# Reshaping a helical minibinder against an archaeal MazG protein

The starting design was a helical minibinder of 92 residues, lying with its third and fourth helices against a helical face of its target. That target was a protein from a Candidatus Lokiarchaeota archaeon containing a putative catalytic core domain of the NTP pyrophosphohydrolase MazG. Every structure and outcome here was computed, not measured.

Target: MKKEDITEYCYALRLKDITLGFLSILNRFEDYYQENTNPPDHDKVLSWILGSLLSQINEIISNKEKHPDILEVYNALEDLINFINELGENIDFKVLQEKVREISIKNMNNLAKLSEKNDL

Starting binder: SSRREAVARAAEFSERLAELLLERVRRGEAGDDLEAFVERVARELRGLVDERNYEEILAIFKAPVKARGDRSAEEAVRIGADNAREFVRALQ

Predicted structure:
């Protein structure tokens, strides 16, 4: 197993944790606002959640040209970043959930290929 | 909520699919085309889950069998089952 292959696998693992974790957070956010009768400002809390996501993926995405096997996932993440930034406070939450869900599936499929390639 | 109900059905589908796939692989019933085998078993369970979760969970099971390499059929199915479980947990 080459050193570069190990590094790419580790980034894909981090992306799995980030994307599945964010999907879970979005679902809990949805539940909270449906169940709470006097919740804090919806758009403000969502903005904090999205800021956390962007902070986590910006470092990883800066390495996209080094990781050809996960490039499709990186492109989907860039599209998500643009979606979040373009709409600001007017983000359609269901579309956001959909995009994160699709990215997590793409990344899990890429992980299966990377795991096989590296005998993991 | 309706999301919780759909996720509960997806969890049931995922765990039952894993159980049946592993059982039949151990009996030598997978045959030469492991991807087709996974699809056949999943179809037996289609009524447990909505169409979207069916297609996505099936894709998660299929990815490691497509990229199996030198792995046994049992190992490839276990990887798919573990991945599907993580996905369903994130939906909860």
């Amino acid at each position: 197993m080459k050193k570069e292959d190990i590094t790419e696998y580790c980034y894909a693992l981090r992306l799995k944790d980030i994307t599945l974790g964010f999907l879970s957070i979005l679902n809990r956010f949805e539940d909270y606002y449906q169940e709470n009768t006097n919740p804090p400002d919806h758009d403000k809390v969502l903005s904090w959640i999205l800021g956390s996501l962007l902070s986590q993926i910006n470092e990883i995405i800066s390495n996209k040209e080094k990781h050809p096997d996960i490039l499709e996932v990186y492109n989907a993440l860039e599209d998500l970043i643009n979606f979040i930034n373009e709409l600001g406070e007017n983000i359609d939450f269901k579309v956001l959930q959909e995009k994160v869900r699709e990215i997590s599936i793409k990344n899990m499929n890429n992980l299966a290929k990377l795991s096989e390639k590296n005998d993991l | 909520s309706s999301r919780r109900e759909a996720v509960a059905r997806a969890a049931e589908f995922s765990e039952r699919l894993a159980e049946l796939l592993l059982e039949r692989v151990r009996r030598g019933e997978a045959g030469d085309d492991l991807e087709a085998f996974v699809e056949r078993v999943a179809r037996e369970l289609r009524g447990l889950v909505d169409e979207r979760n069916y297609e996505e969970i099936l894709a998660i099971f299929k990815a490691p069998v497509k990229a199996r390499g030198d792995r046994s059929a049992e190992e490839a199915v276990r990887i798919g089952a573990d991945n599907a479980r993580e996905f369903v947990r994130a939906l909860q």

The binder's third helix ran from target Arg101 past Ile105 and Asn109 to Lys113. Its fourth helix covered target Leu20, Leu23 and Met108, while the tip of its first offered arginines to target Glu30, Asp31 and Glu35. Each step mutated the incumbent, meaning the best binder so far, and was judged against it.

## Arginine 3 to lysine, asparagine 83 to methionine

Binder Arg3 touched target Asn27 and formed salt bridges with Glu30 and Asp31, while binder Asn83 rested on target Met108. The double mutant scored far below the starting design. It could not be placed reliably on the target, leaving neither mutation identifiable as the cause.

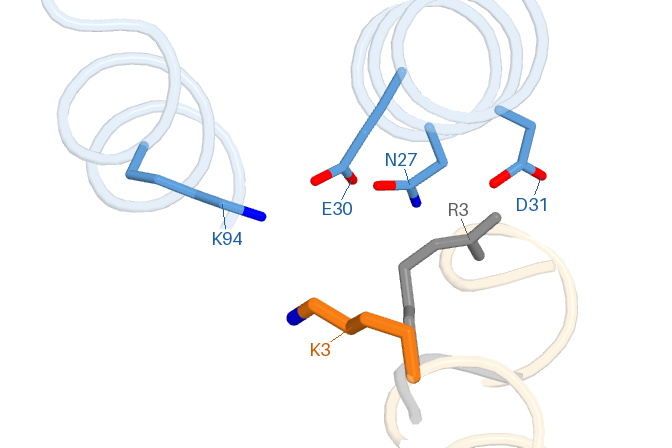
Arginine 3 to lysine, overlaid on the earlier pose near target Asn27, Glu30 and Asp31, with the old side chain gray, the new one orange and target residues blue. These views use one predicted model apiece and draw its polar contacts as dashes; some don't hold up in repeat predictions, and the text doesn't count them.

## Glutamate 56 to aspartate

On the binder's third helix, Glu56 lay against target Ile105 and Arg101, pairing with the arginine's charge. Predicted affinity was higher with aspartate, and this became the incumbent. Asp56 kept the salt bridge and the Ile105 contact, perhaps with less flexibility to surrender on binding.

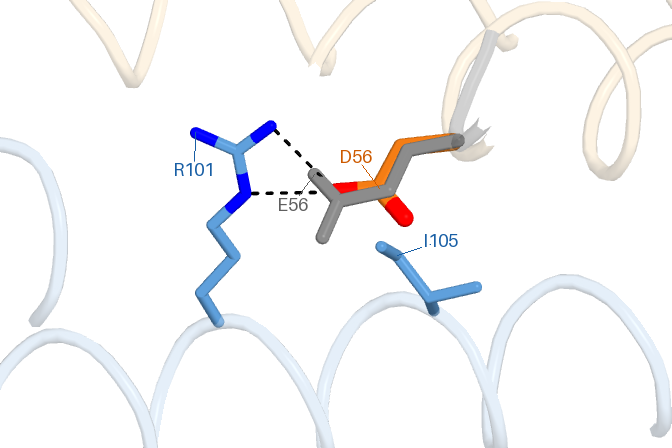
Glutamate 56 to aspartate beside target Arg101 and Ile105.

## Aspartate 56 to isoleucine, phenylalanine 87 to valine

Binder Asp56 and Phe87 both met target Arg101 and Ile105. Replacing them was predicted to be very harmful, and no dependable pose emerged. Losing the charge, the aromatic bulk or both could have been responsible.

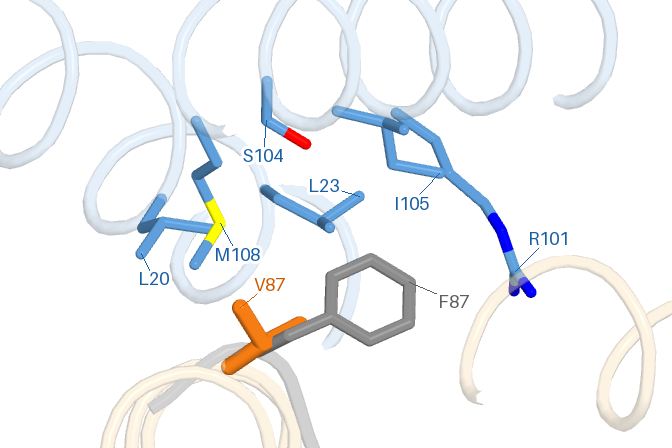
Phenylalanine 87 to valine, overlaid on the earlier pose near target Leu20, Arg101, Ile105 and Met108.

## Alanine 90 to glutamate

Late in the binder's fourth helix, Ala90 nestled against target Leu20 and Leu23, with a backbone hydrogen bond to Asn27. Predicted affinity was much lower with glutamate. Only the Leu20 contact survived, suggesting that a larger, charged side chain suited this greasy patch poorly.

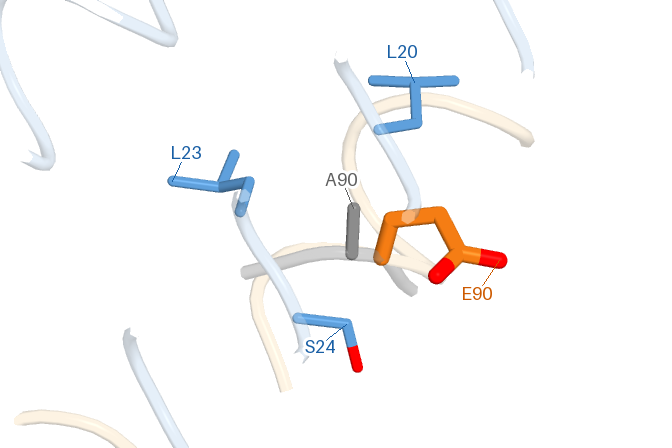
Alanine 90 to glutamate beside target Leu20, Leu23 and Ser24.

## Arginine 3 to threonine

Binder Arg3 now touched target Asn27 and paired with Asp31, but sat near the positive Arg28. Threonine was predicted to be harmless, though no improvement, so arginine stayed. Thr3 made no lasting target contact; perhaps the lost attraction and repulsion roughly cancelled.

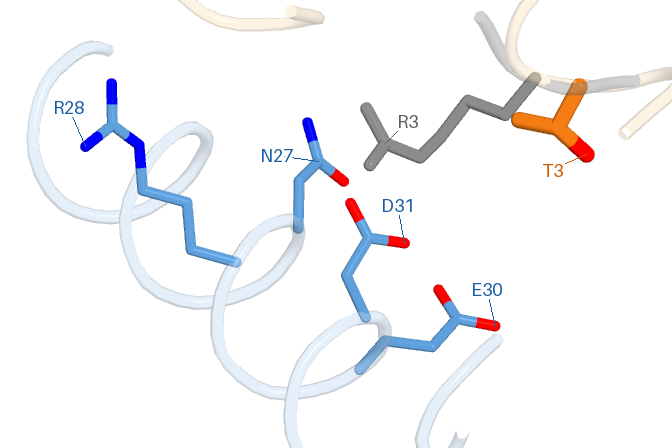
Arginine 3 to threonine near target Asn27, Arg28, Glu30 and Asp31.

## Aspartate 56 to glutamate, glutamate 86 to leucine

Binder Asp56 and Glu86 formed salt bridges with target Arg101 and Lys16, respectively. This variant scored far below the incumbent and had no trustworthy pose. It undid the earlier gain and removed a charged partner for Lys16, and both changes may have contributed.

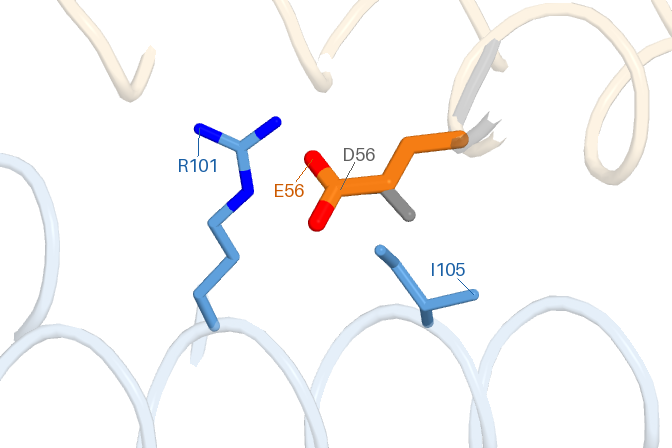
Aspartate 56 to glutamate, overlaid on the earlier pose beside target Arg101 and Ile105.

## Alanine 59 to serine

Ala59, on the binder's third helix, only grazed target Asn109. Serine was predicted to be helpful and was carried forward. Its hydroxyl made a hydrogen bond to Asn109, plausibly satisfying a polar neighbor while adding little bulk.

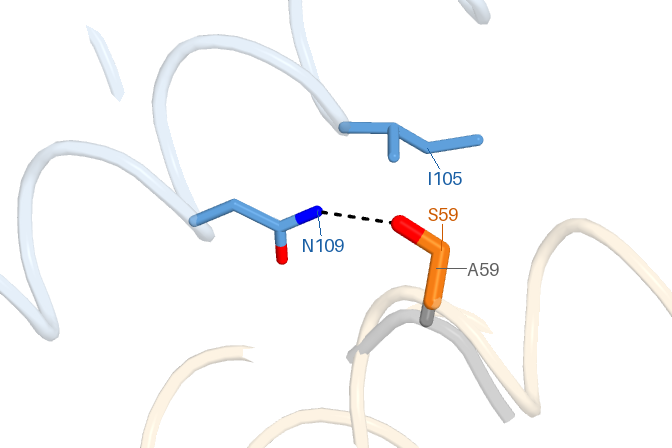
Alanine 59 to serine beside target Ile105 and Asn109.

## Asparagine 83 to proline

Binder Asn83 leaned on target Met108 from within the fourth helix. Predicted affinity was far lower with proline. The binder shifted, leaving Pro83 just brushing target Ser52. Proline lacks the backbone hydrogen that a helix needs, so it probably distorted this one.

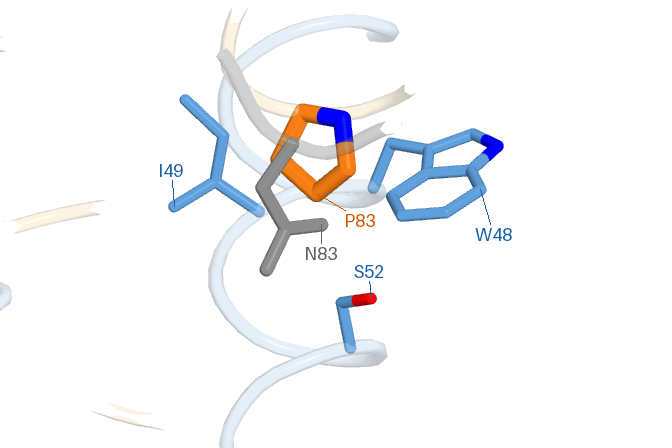
Asparagine 83 to proline near target Trp48, Ile49 and Ser52, with the old binder overlaid on the new pose.

## Serine 59 to leucine, asparagine 83 to aspartate

Binder Ser59 hydrogen-bonded to target Asn109, and binder Asn83 touched target Met108. Together the mutations were predicted to be very harmful. Leu59 traded the hydrogen bond for contact with target Ile105, while Asp83 stayed on Met108 and paired with target Lys16. The lost bond, or a charge against methionine, may have outweighed that new salt bridge.

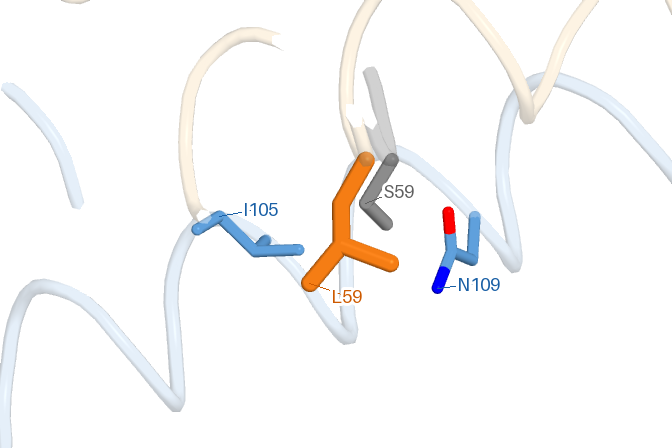
Serine 59 to leucine beside target Ile105 and Asn109.

## Alanine 6 to isoleucine, phenylalanine 37 to leucine

These positions, on the binder's first and second helices, had no persistent contact with the target. The variant scored about level with the incumbent and was not kept. The new residues also stayed clear of the interface, which likely explained the indifference.

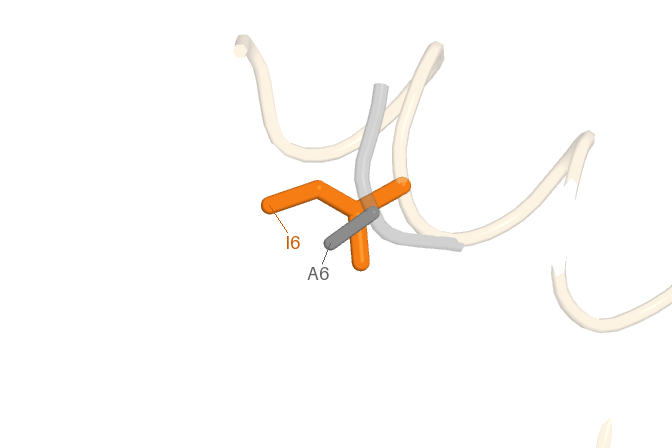
Alanine 6 to isoleucine, with no target residue near enough to draw.

## Alanine 63 to asparagine

Ala63, on the binder's third helix, sat against target Asn109. Predicted affinity was lower with asparagine. Asn63 hydrogen-bonded to Asn109, but binder Ser59 lost its own bond there, so the newcomer seemed to displace a useful interaction.

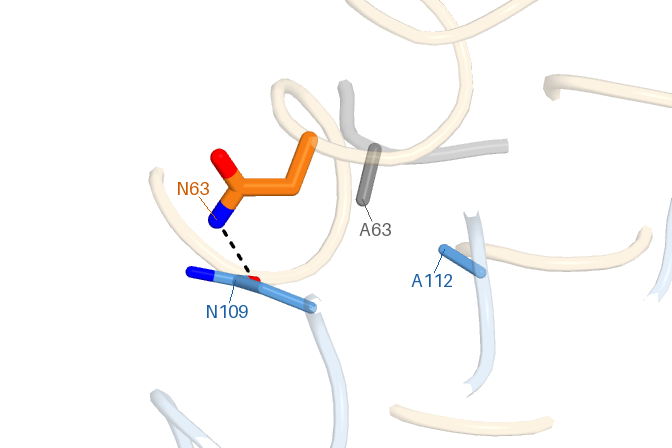
Alanine 63 to asparagine beside target Asn109 and Ala112.

## Alanine 63 to glutamate, glutamate 86 to glutamine

Binder Ala63 touched target Asn109, and binder Glu86 paired with target Lys16. This step scored far below the incumbent. Glu63 lay against target Asn109 and Lys113, binder Ser59 again lost its bond, and Gln86 held Lys16 by only a hydrogen bond. Crowding at 63 and lost charge at 86 were both plausible causes.

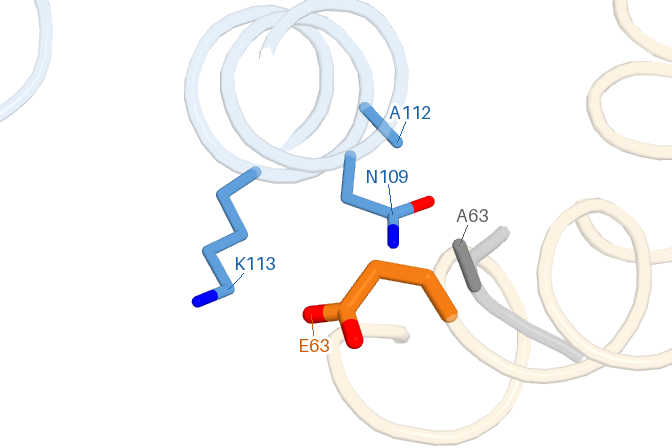
Alanine 63 to glutamate beside target Asn109, Ala112 and Lys113.

## Glutamate 75 to arginine, asparagine 83 to tyrosine

On the binder's fourth helix, Glu75 had no regular target partner, and Asn83 reached only target Met108. The pair scored above the incumbent and replaced it. Arg75 hydrogen-bonded to the backbone of target Leu120, and Tyr83 spread across target Met108, Leu111 and Ala112. Either the new bond or the wider hydrophobic coverage could have helped, even as binder Ser59 lost its hydrogen bond and Arg4 its salt bridge.

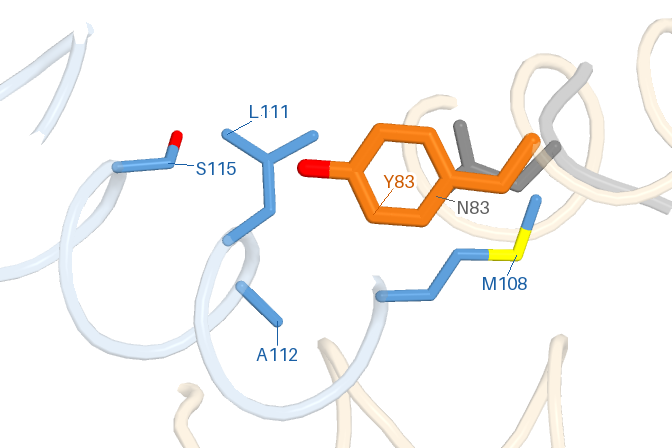
Asparagine 83 to tyrosine beside target Met108, Leu111, Ala112 and Ser115.

## Isoleucine 60 to tryptophan

Ile60, on the binder's third helix, fitted against target Ile105 and Met108. Tryptophan was predicted to be very harmful. It reached further, to target Leu20, Leu23, Arg101 and Ser104, but the binder shifted and its Asn53 lost a hydrogen bond to target Arg101. The ring was probably too large for the original fit.

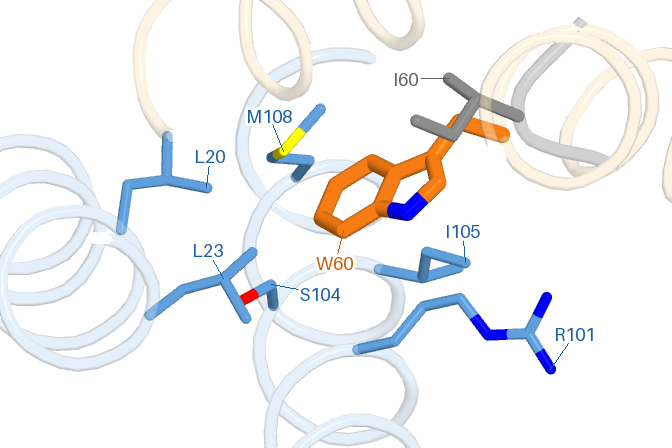
Isoleucine 60 to tryptophan near target Leu20, Leu23, Ile105 and Met108, with the old binder overlaid on the new pose.

## Glutamate 86 to leucine

Binder Glu86 paired with target Lys16, although the negative Asp17 lay nearby. With leucine alone, predicted affinity was lower. The binder adopted a different pose, with Leu86 against target Ser24, Ile25 and Arg28, suggesting that the salt bridge had helped set its orientation.

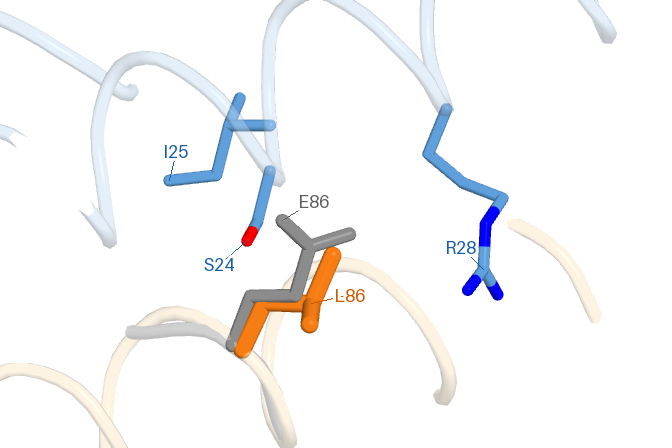
Glutamate 86 to leucine near target Ser24, Ile25 and Arg28, with the old binder overlaid on the new pose.

## Glutamine 92 to arginine

The binder's terminal Gln92 made a backbone hydrogen bond to target Arg28. Predicted affinity was essentially unchanged, and glutamine stayed. Arg92 made the same bond, which presumably depended little on the side chain.

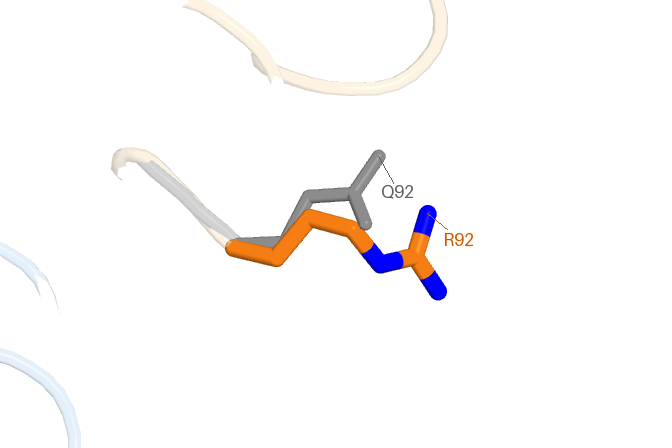
Glutamine 92 to arginine, with no target residue within drawing range.

## Isoleucine 60 to leucine, tyrosine 83 to lysine

Binder Ile60 touched target Ile105 and Met108, while binder Tyr83 covered target Met108, Leu111 and Ala112. The pair was predicted to be harmless but was not adopted. Both replacements kept those partners, and Leu60 added target Asn109. Lysine's long hydrocarbon stem may have stood in for the ring.

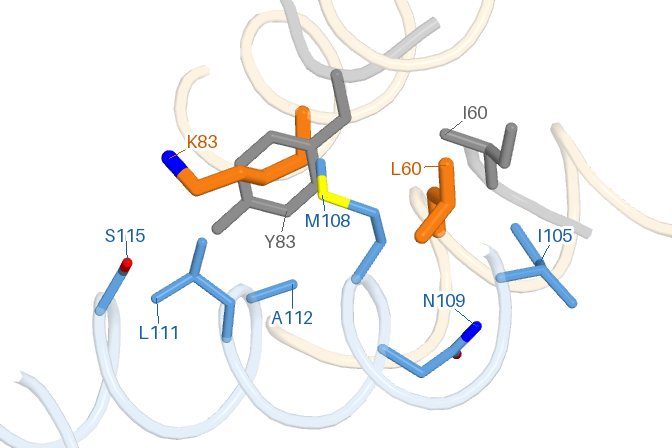
Tyrosine 83 to lysine and isoleucine 60 to leucine beside target Ile105, Met108, Asn109, Leu111 and Ala112.

## Proline 64 to alanine, phenylalanine 87 to methionine

Binder Pro64 rested on target Ala112, and binder Phe87 on target Arg101. The variant scored far below the incumbent. Ala64 hardly reached Ala112, and Met87 met target Ile105 instead of Arg101. Losing either rigid ring might have loosened the fit.

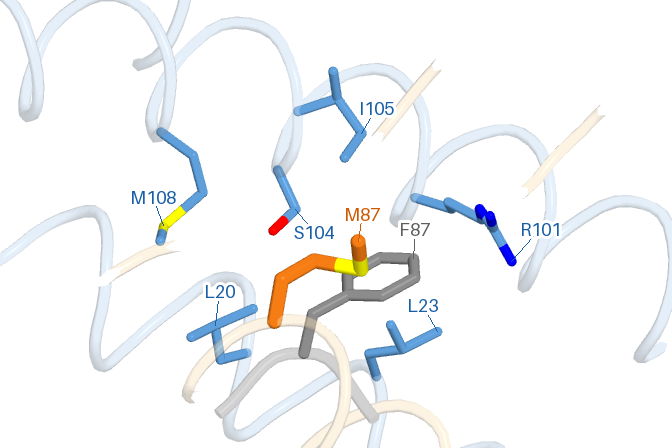
Phenylalanine 87 to methionine near target Leu20, Leu23, Arg101, Ile105 and Met108.

## Aspartate 56 to serine

Binder Asp56 still paired with target Arg101 and touched Ile105. Predicted affinity was much lower with serine. Ser56 hydrogen-bonded to Arg101, but the pose slid and binder Asn53 let go of that arginine. A neutral hydroxyl apparently could not replace the charge.

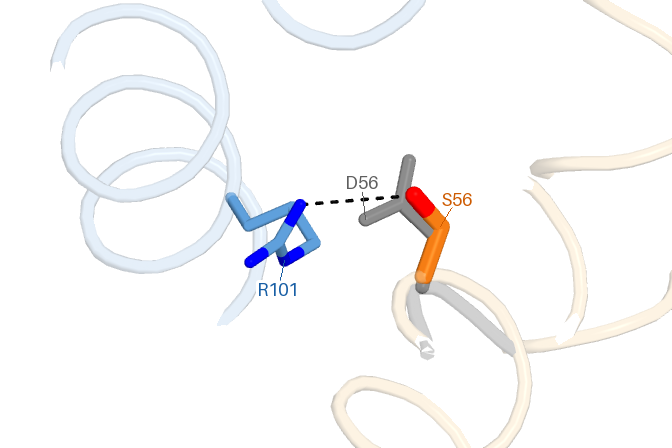
Aspartate 56 to serine beside target Arg101, with the old binder overlaid on the new pose.

## The final design and what the predictions favored

The best design carried glutamate 56 to aspartate, alanine 59 to serine, glutamate 75 to arginine and asparagine 83 to tyrosine. It scored far above the start, and its interface was modelled with confidence.

Final binder: SSRREAVARAAEFSERLAELLLERVRRGEAGDDLEAFVERVARELRGLVDERNYEDILSIFKAPVKARGDRSAERAVRIGADYAREFVRALQ

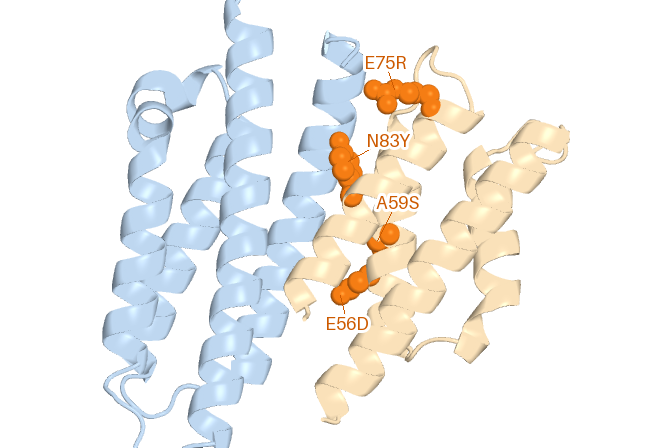
The final complex, with the target pale blue, the binder pale orange and the side chains changed from the start as orange spheres.

The predictions favored acidic anchors around a closely fitted hydrophobic center. At binder position 56, aspartate suited target Arg101 better than longer glutamate or neutral serine did. At binder position 86, glutamate facing target Lys16 appeared to steady the orientation.

In the center, they favored a medium aliphatic side chain at binder position 60, against target Ile105 and Met108, and alanine at 90, against target Leu20. Binder position 83 accommodated a long or aromatic side chain across target Met108, Leu111 and Ala112, although tyrosine's gain could not be separated from that of binder Arg75. Binder Pro64 and Phe87 looked worth keeping, but were changed only in double mutants.

Beside target Asn109, small residues fared best: serine at binder position 59, although its hydrogen bond did not persist, and alanine at 63. The changes to avoid were proline within the fourth helix, glutamate at 90, tryptophan at 60 and neutral replacements for either acidic anchor. Extra contacts alone did not ensure higher predicted affinity.